An arginine on a helix of fucose isomerase from Eggerthella lenta stands out in this binding site, a long, charged side chain near a stretch of small alanines and glycines. The binder is a nanobody, numbered sequentially rather than by an antibody scheme. All structures and changes in binding described here are computed predictions, not measurements.

Target sequence: MLLGIPGILSGDLLKVLSDMGHGDEVAIVDANFPAERRARRLVRDMGSSSVDMLAAVLGVMPLDHLGGAPARLMAVAEGDDCPEPTVWGLYSRCLDAAGCREEQFEMLDRDAFYEAAEGAYAVVQTGETALYGNIILRKGVVRR

Starting nanobody: EVQLVESGGGLVQAGGSLRLSCVASGIDFENAILAWYRQPPGNERDWVATIIQDLALYADSVKGRFTVSRDNAKNTLYLQMNSLEPEDTATYYCWDLNNDIWGQGTLVTVSS

Co-folded model of the target and the binder:
Amino acid sequence: MLLGIPGILSGDLLKVLSDMGHGDEVAIVDANFPAERRARRLVRDMGSSSVDMLAAVLGVMPLDHLGGAPARLMAVAEGDDCPEPTVWGLYSRCLDAAGCREEQFEMLDRDAFYEAAEGAYAVVQTGETALYGNIILRKGVVRR
Amino acid sequence: EVQLVESGGGLVQAGGSLRLSCVASGIDFENAILAWYRQPPGNERDWVATIIQDLALYADSVKGRFTVSRDNAKNTLYLQMNSLEPEDTATYYCWDLNNDIWGQGTLVTVSS
């Protein structure tokens, strides 16, 4: 643990986030996501919610607003009787509370989301149990 | 039951200081993601600052003048506001992100 850094940001996660370049992506995924099979680099924190993880990551990693939406979600499958996931509202609040107000999500179908997560620099698997509790972020430029 | 109660608002002259308090009950305060927002008269609610454990984030308009902090022993979130300007006039709200619960607000009026 470090002074001024939330404990949820482990040494492994801090290394991943620091080593990511501009335009690299990190996926924050739920407990059921096939992370071991699909991740290029995997960080697990099964004791954390996706919302808490997202907020902490946004606290230290800027987002890339160039070239489109910096955040992407997995769309609810057509014909699924799942109402719009409430966790998406929490994600919007995280972005707003990190100064990224009015950001719209890019919606990916399930196969496209899995493909994007496989191409991401890293996957952070959380203990999130909410359906559709997955989000991909694109890193922006760190400015001083 | 989850409640957030703001206090410390009032009338202050430009250049002055105020410290706002938000007392929380019924939440896991030590692990909460907490923020301050403000609503200027006739305008939408704007983000001011967020605290995640020991990490603080600020809107550009308040950086260097405002400091967010927390006292876990008192379940209290603070906003220290220095070098106040008339544009800081607003009702200030604290917010618990995880529960999506807002306080009732405390009015800050900065006169020139």

Each trial alters the current lead, the best design so far, which at first is the starting nanobody.

## Trial 1: L97Y

The binder's L97, in CDR3, rests against the target's helical R93 and C94. What does L97Y do?

Result: It is predicted to destabilize the complex greatly. No reliable pose emerges, so the reason is uncertain, but tyrosine may be too bulky here.

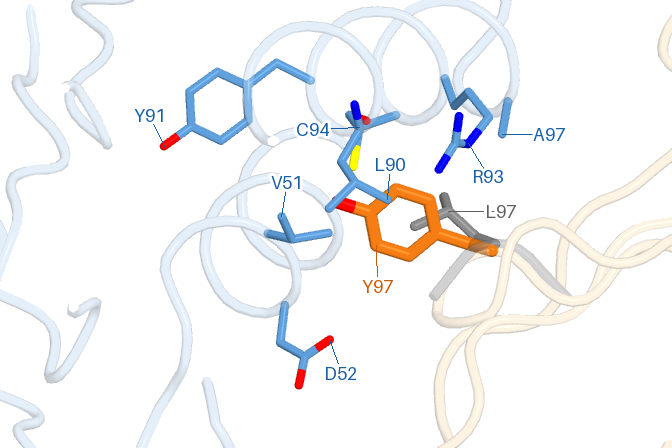
L97Y overlaid on the earlier pose near R93 and C94, with the old side chain gray, the new one orange and target residues blue. Throughout, dashed lines are the polar contacts of just the one model drawn; only those that persist from model to model count as bonds in the text.

## Trial 2: D100E

In CDR3, D100 lies against the target's R93 and forms a salt bridge with it. How does D100E fare?

Result: The modelled interaction gets much weaker, with no dependable pose. The charge is unchanged, so side-chain length probably matters too.

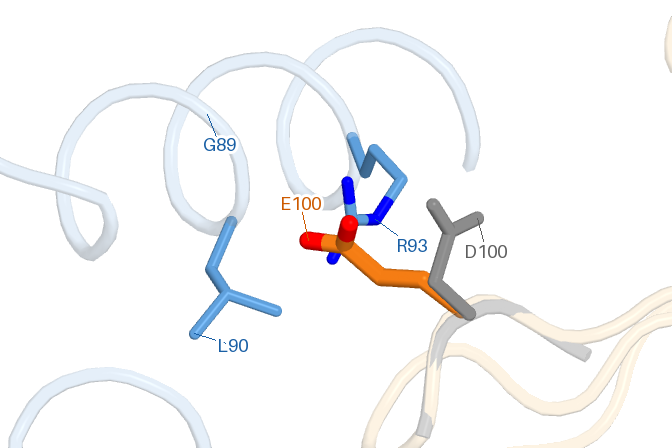
D100E overlaid on the earlier pose near target L90 and R93.

## Trial 3: L55Y

CDR2's L55 touches the target's P6 and G59. What follows from L55Y?

Result: The variant is predicted to bind more weakly. Tyrosine adds target G4 and I5 and a hydrogen bond to the G59 backbone, but binder I52 and Q53 lose P6, and D54 loses G4. The ring seems to displace its neighbours.

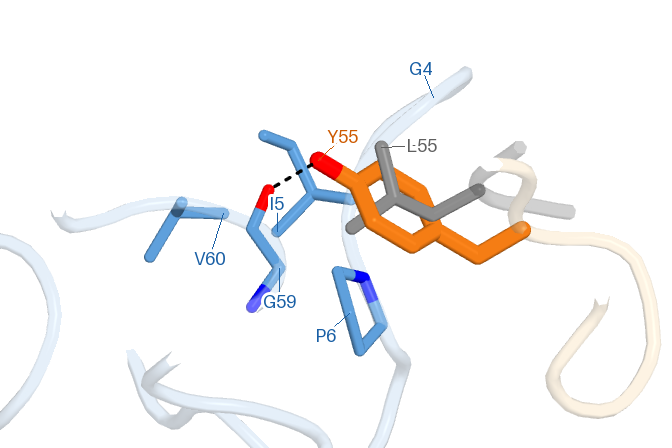
L55Y beside target G4, I5, P6 and G59.

## Trial 4: W95Q

W95, in CDR3, lies against the target's R93. What is the effect of W95Q?

Result: Predicted binding is far weaker, and the binder cannot be placed with confidence. An aromatic face suits arginine's flat, charged group, and glutamine probably cannot stand in for it.

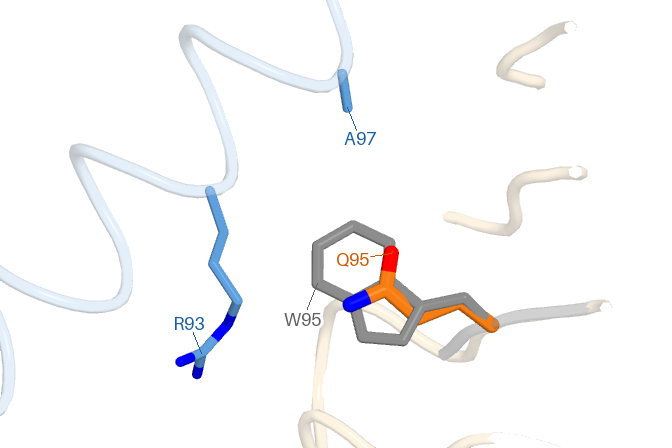
W95Q overlaid on the earlier pose near target R93 and A97.

## Trial 5: D54Q

CDR2's D54 touches G4 in a target loop. What does D54Q change?

Result: The modelled interaction stays about the same. Glutamine also reaches target I5, while binder I52 loses P6. The charge here appears dispensable.

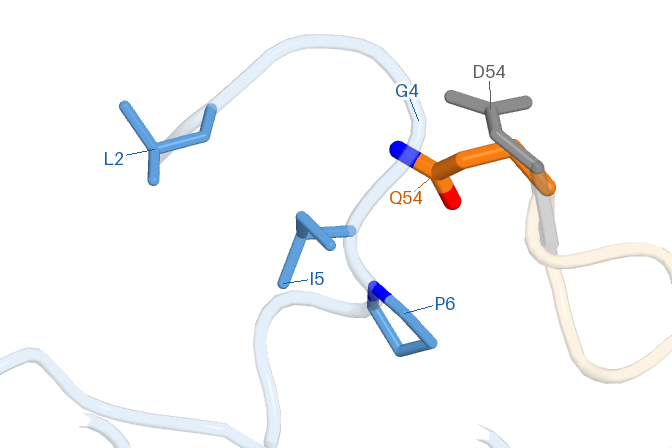
D54Q beside target G4, I5 and P6.

## Trial 6: L55P

The current lead still has L55 against the target's P6 and G59. How does L55P compare?

Result: The replacement is predicted to destabilize the complex severely, leaving no trustworthy pose. Proline may distort CDR2 as well as shorten its reach.

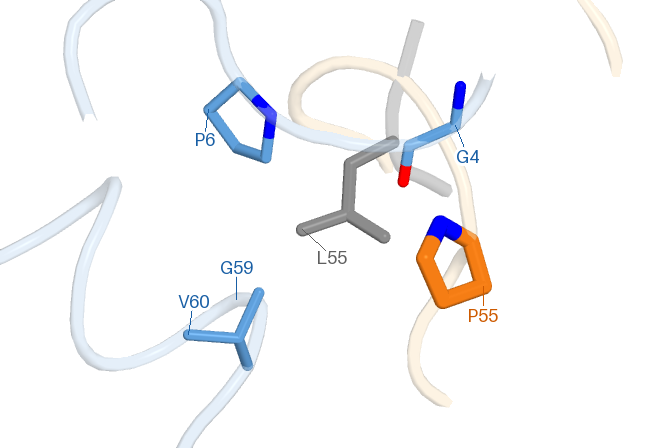
L55P near target P6 and G59.

## Trial 7: D54N

D54 remains beside the target's G4. What happens with D54N?

Result: Predicted binding is essentially unchanged, although asparagine adds contact with target I5 and a hydrogen bond to its backbone. The position seems tolerant, and D54 stays.

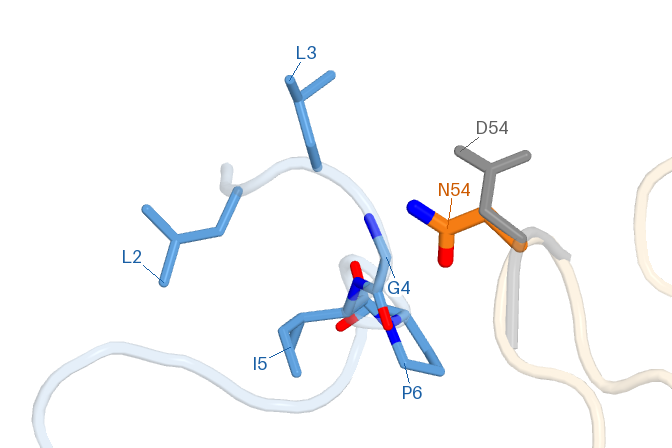
D54N beside target G4 and I5.

## Trial 8: Q53D

Q53, in CDR2, touches the target's P6 and hydrogen-bonds to the G7 backbone. What does Q53D do?

Result: The variant is predicted to bind much more tightly and becomes the current lead. Aspartate makes the same contacts, so they do not explain the gain. Its shorter, charged side chain may hold the hydrogen bond more firmly.

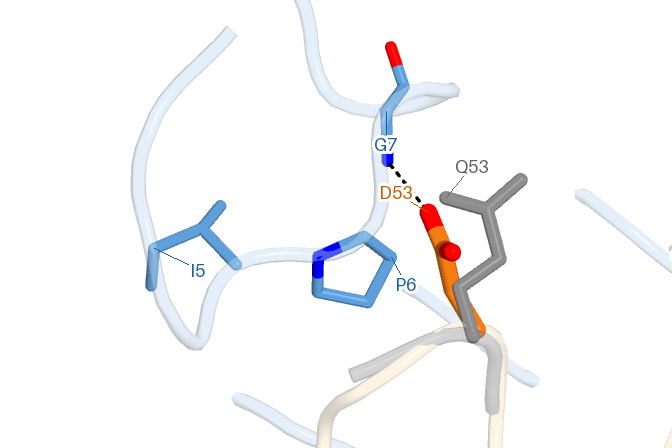
Q53D beside target P6 and G7.

## Trial 9: T50M, L55N and D100S

CDR2's T50 touches the target's A97 and hydrogen-bonds to its backbone, L55 meets P6 and G59, and D100 pairs with R93. How do T50M, L55N and D100S fare together?

Result: The modelled interaction weakens sharply, and no reliable pose is found. A hydroxyl, a nonpolar side chain and a charge vanish at once, so the blame cannot be assigned.

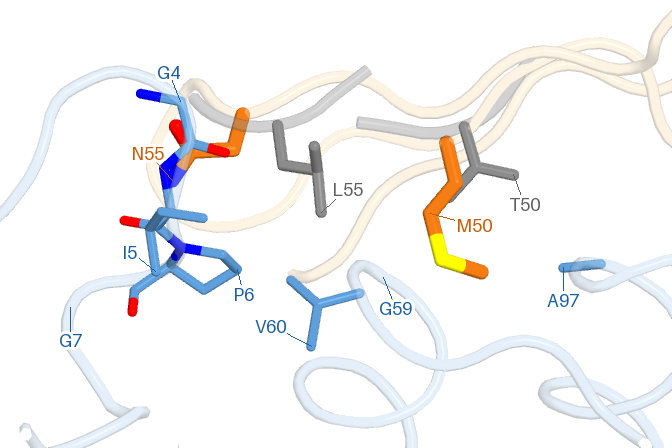
T50M and L55N near target P6, G59 and A97.

## Trial 10: D100W

D100 still forms its salt bridge to the target's R93. What follows from D100W?

Result: Much weaker binding is predicted, with the pose left uncertain. Taken with D100E, this suggests that the position needs both a short side chain and a negative charge.

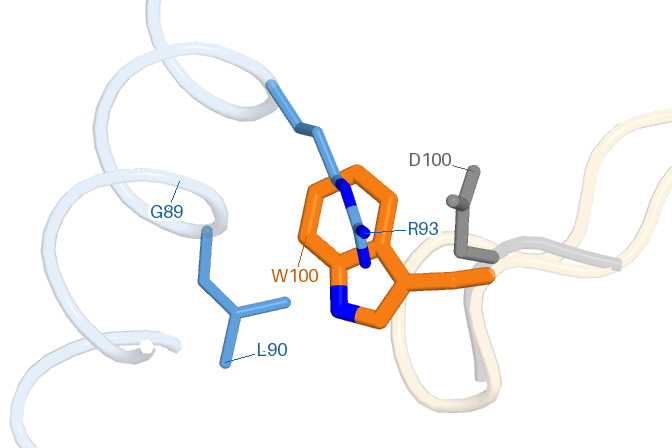
D100W overlaid on the earlier pose near target L90 and R93.

## Trial 11: T50S, D53S and N99I

T50 hydrogen-bonds to the target's A97 backbone, D53 meets P6 and G7, and CDR3's N99 has no lasting target contact. What do T50S, D53S and N99I do?

Result: Together they are predicted to destabilize the complex greatly. S50 retains its contacts and I99 gains none, but S53 loses the G7 hydrogen bond. Binder Y37 loses its hydrogen bond to target D96, and I52 and L55 leave P6, though L55 gains V60. D53S is a plausible cause, but it is not tested alone.

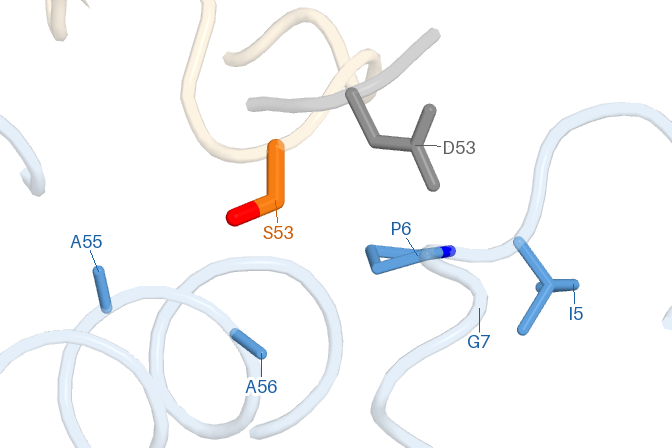
D53S beside target P6 and G7.

## Trial 12: N98L

CDR3's N98 hydrogen-bonds to the target's D52. What is the effect of N98L?

Result: The modelled interaction gets stronger, and the current lead takes on L98. The bond to D52 goes, and leucine only grazes target V51, D52, L90 and R93. These partly nonpolar surroundings may suit it better than asparagine.

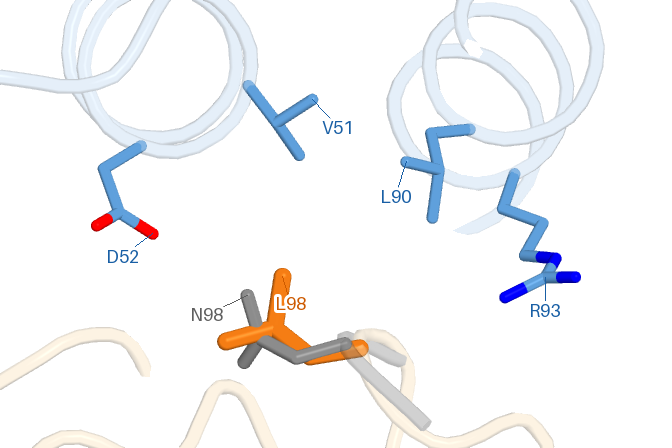
N98L among target V51, D52, L90 and R93.

## Trial 13: L55R, L57N and D100E

L55 touches the target's P6 and G59, CDR2's L57 touches G59 and A98, and D100 pairs with R93. How do L55R, L57N and D100E fare?

Result: The variant is predicted to bind far more weakly and has no dependable pose. D100E alone had a similar effect, so little is learned about the other two.

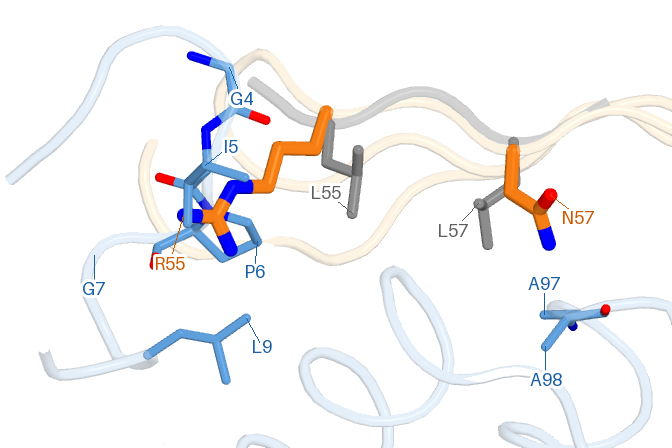
L55R and L57N overlaid on the earlier pose near target P6 and A98.

## Trial 14: L98G

L98 lightly brushes the target's V51, D52, L90 and R93. What does L98G change?

Result: The modelled interaction gets much weaker. Glycine makes no lasting contact, binder L97 loses its packing and backbone hydrogen bond with target R93, and T50 stops packing against A97. Leucine may fill space and steady CDR3, whereas glycine loosens it.

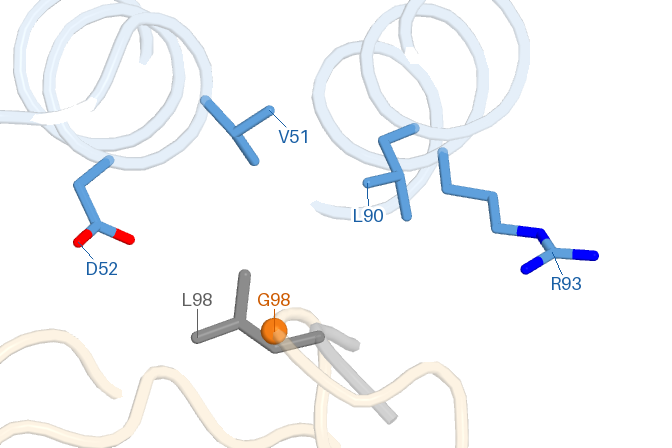
L98G among target V51, D52, L90 and R93.

## Trial 15: A56G, L57N and L97I

CDR2's A56 has no lasting target contact, and L57 touches the target's G59 and A98. L97 lies against C94 and R93, with a backbone hydrogen bond to the latter. What follows from A56G, L57N and L97I?

Result: The set is predicted to stabilize the complex, and all three enter the current lead. G56 stays clear of the target, while N57 leaves A98 and hydrogen-bonds to the G59 backbone. I97 holds on to R93 and trades C94 for A97. In the framework, Y37 gains a hydrogen bond to the target's A97 backbone, and R45 a backbone hydrogen bond to R101. The binder may sit more snugly, but no single replacement can be credited.

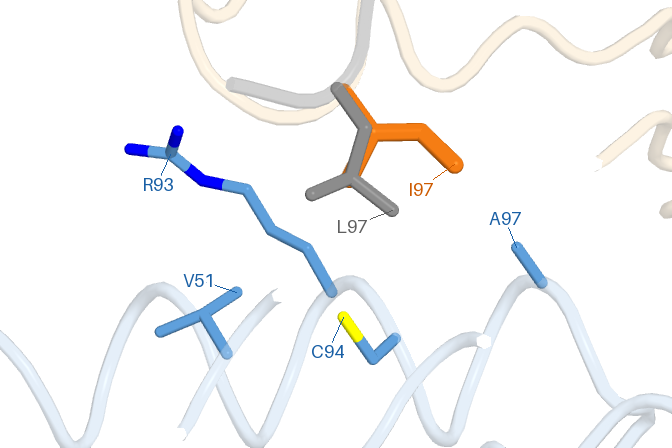
L97I beside target R93, C94 and A97.

## Trial 16: L55I

L55 continues to touch the target's P6 and G59. How does L55I compare?

Result: Predicted binding weakens. Isoleucine keeps P6 but swaps G59 for G4, while binder Y37 gains a hydrogen bond to the target's D96 backbone. As with tyrosine and proline, the shape seems to fit less well than leucine's.

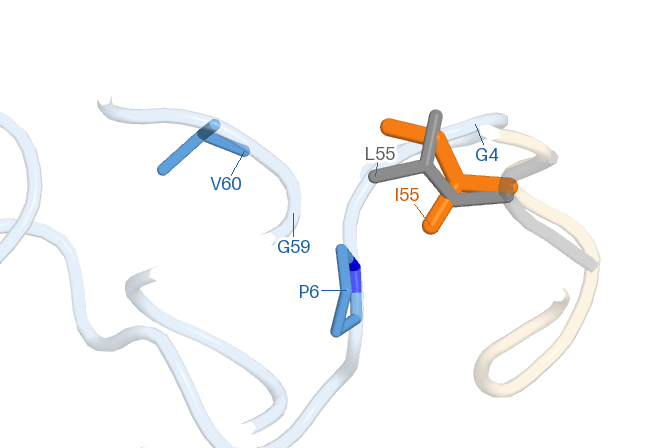
L55I near target G4, P6 and G59.

## What this target wants

The best design comes from trial 15 and carries Q53D, A56G, L57N, L97I and N98L. It is predicted to bind much more tightly than the start, with a confidently modelled interface.

Final nanobody: EVQLVESGGGLVQAGGSLRLSCVASGIDFENAILAWYRQPPGNERDWVATIIDDLGNYADSVKGRFTVSRDNAKNTLYLQMNSLEPEDTATYYCWDILNDIWGQGTLVTVSS

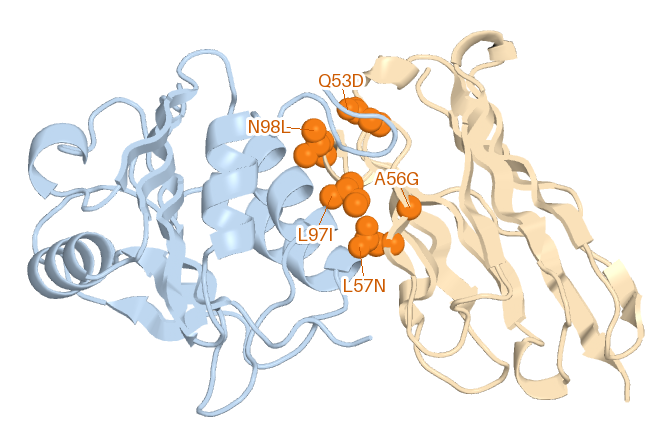
The final complex, with the target pale blue, the binder pale orange and side chains that differ from the start as orange spheres.

Around the target's R93, the predictions favor aromatic W95, short acidic D100, and medium-sized aliphatic side chains at binder positions 97 and 98. Along the target's P6, G7 and G59, they favor D53 for a backbone hydrogen bond and L55 for nonpolar packing. N57 adds another hydrogen bond, though its benefit is not isolated, and position 54 accepts aspartate, asparagine or glutamine.

Binder Y37, W47 and T50 hydrogen-bond to the target's A97 backbone, and E44 forms a salt bridge with R101, but none of these is tested singly. The predictions argue against tyrosine at binder position 97, glycine at 98, glutamine at 95, longer side chains at 100, and tyrosine, proline or isoleucine at 55.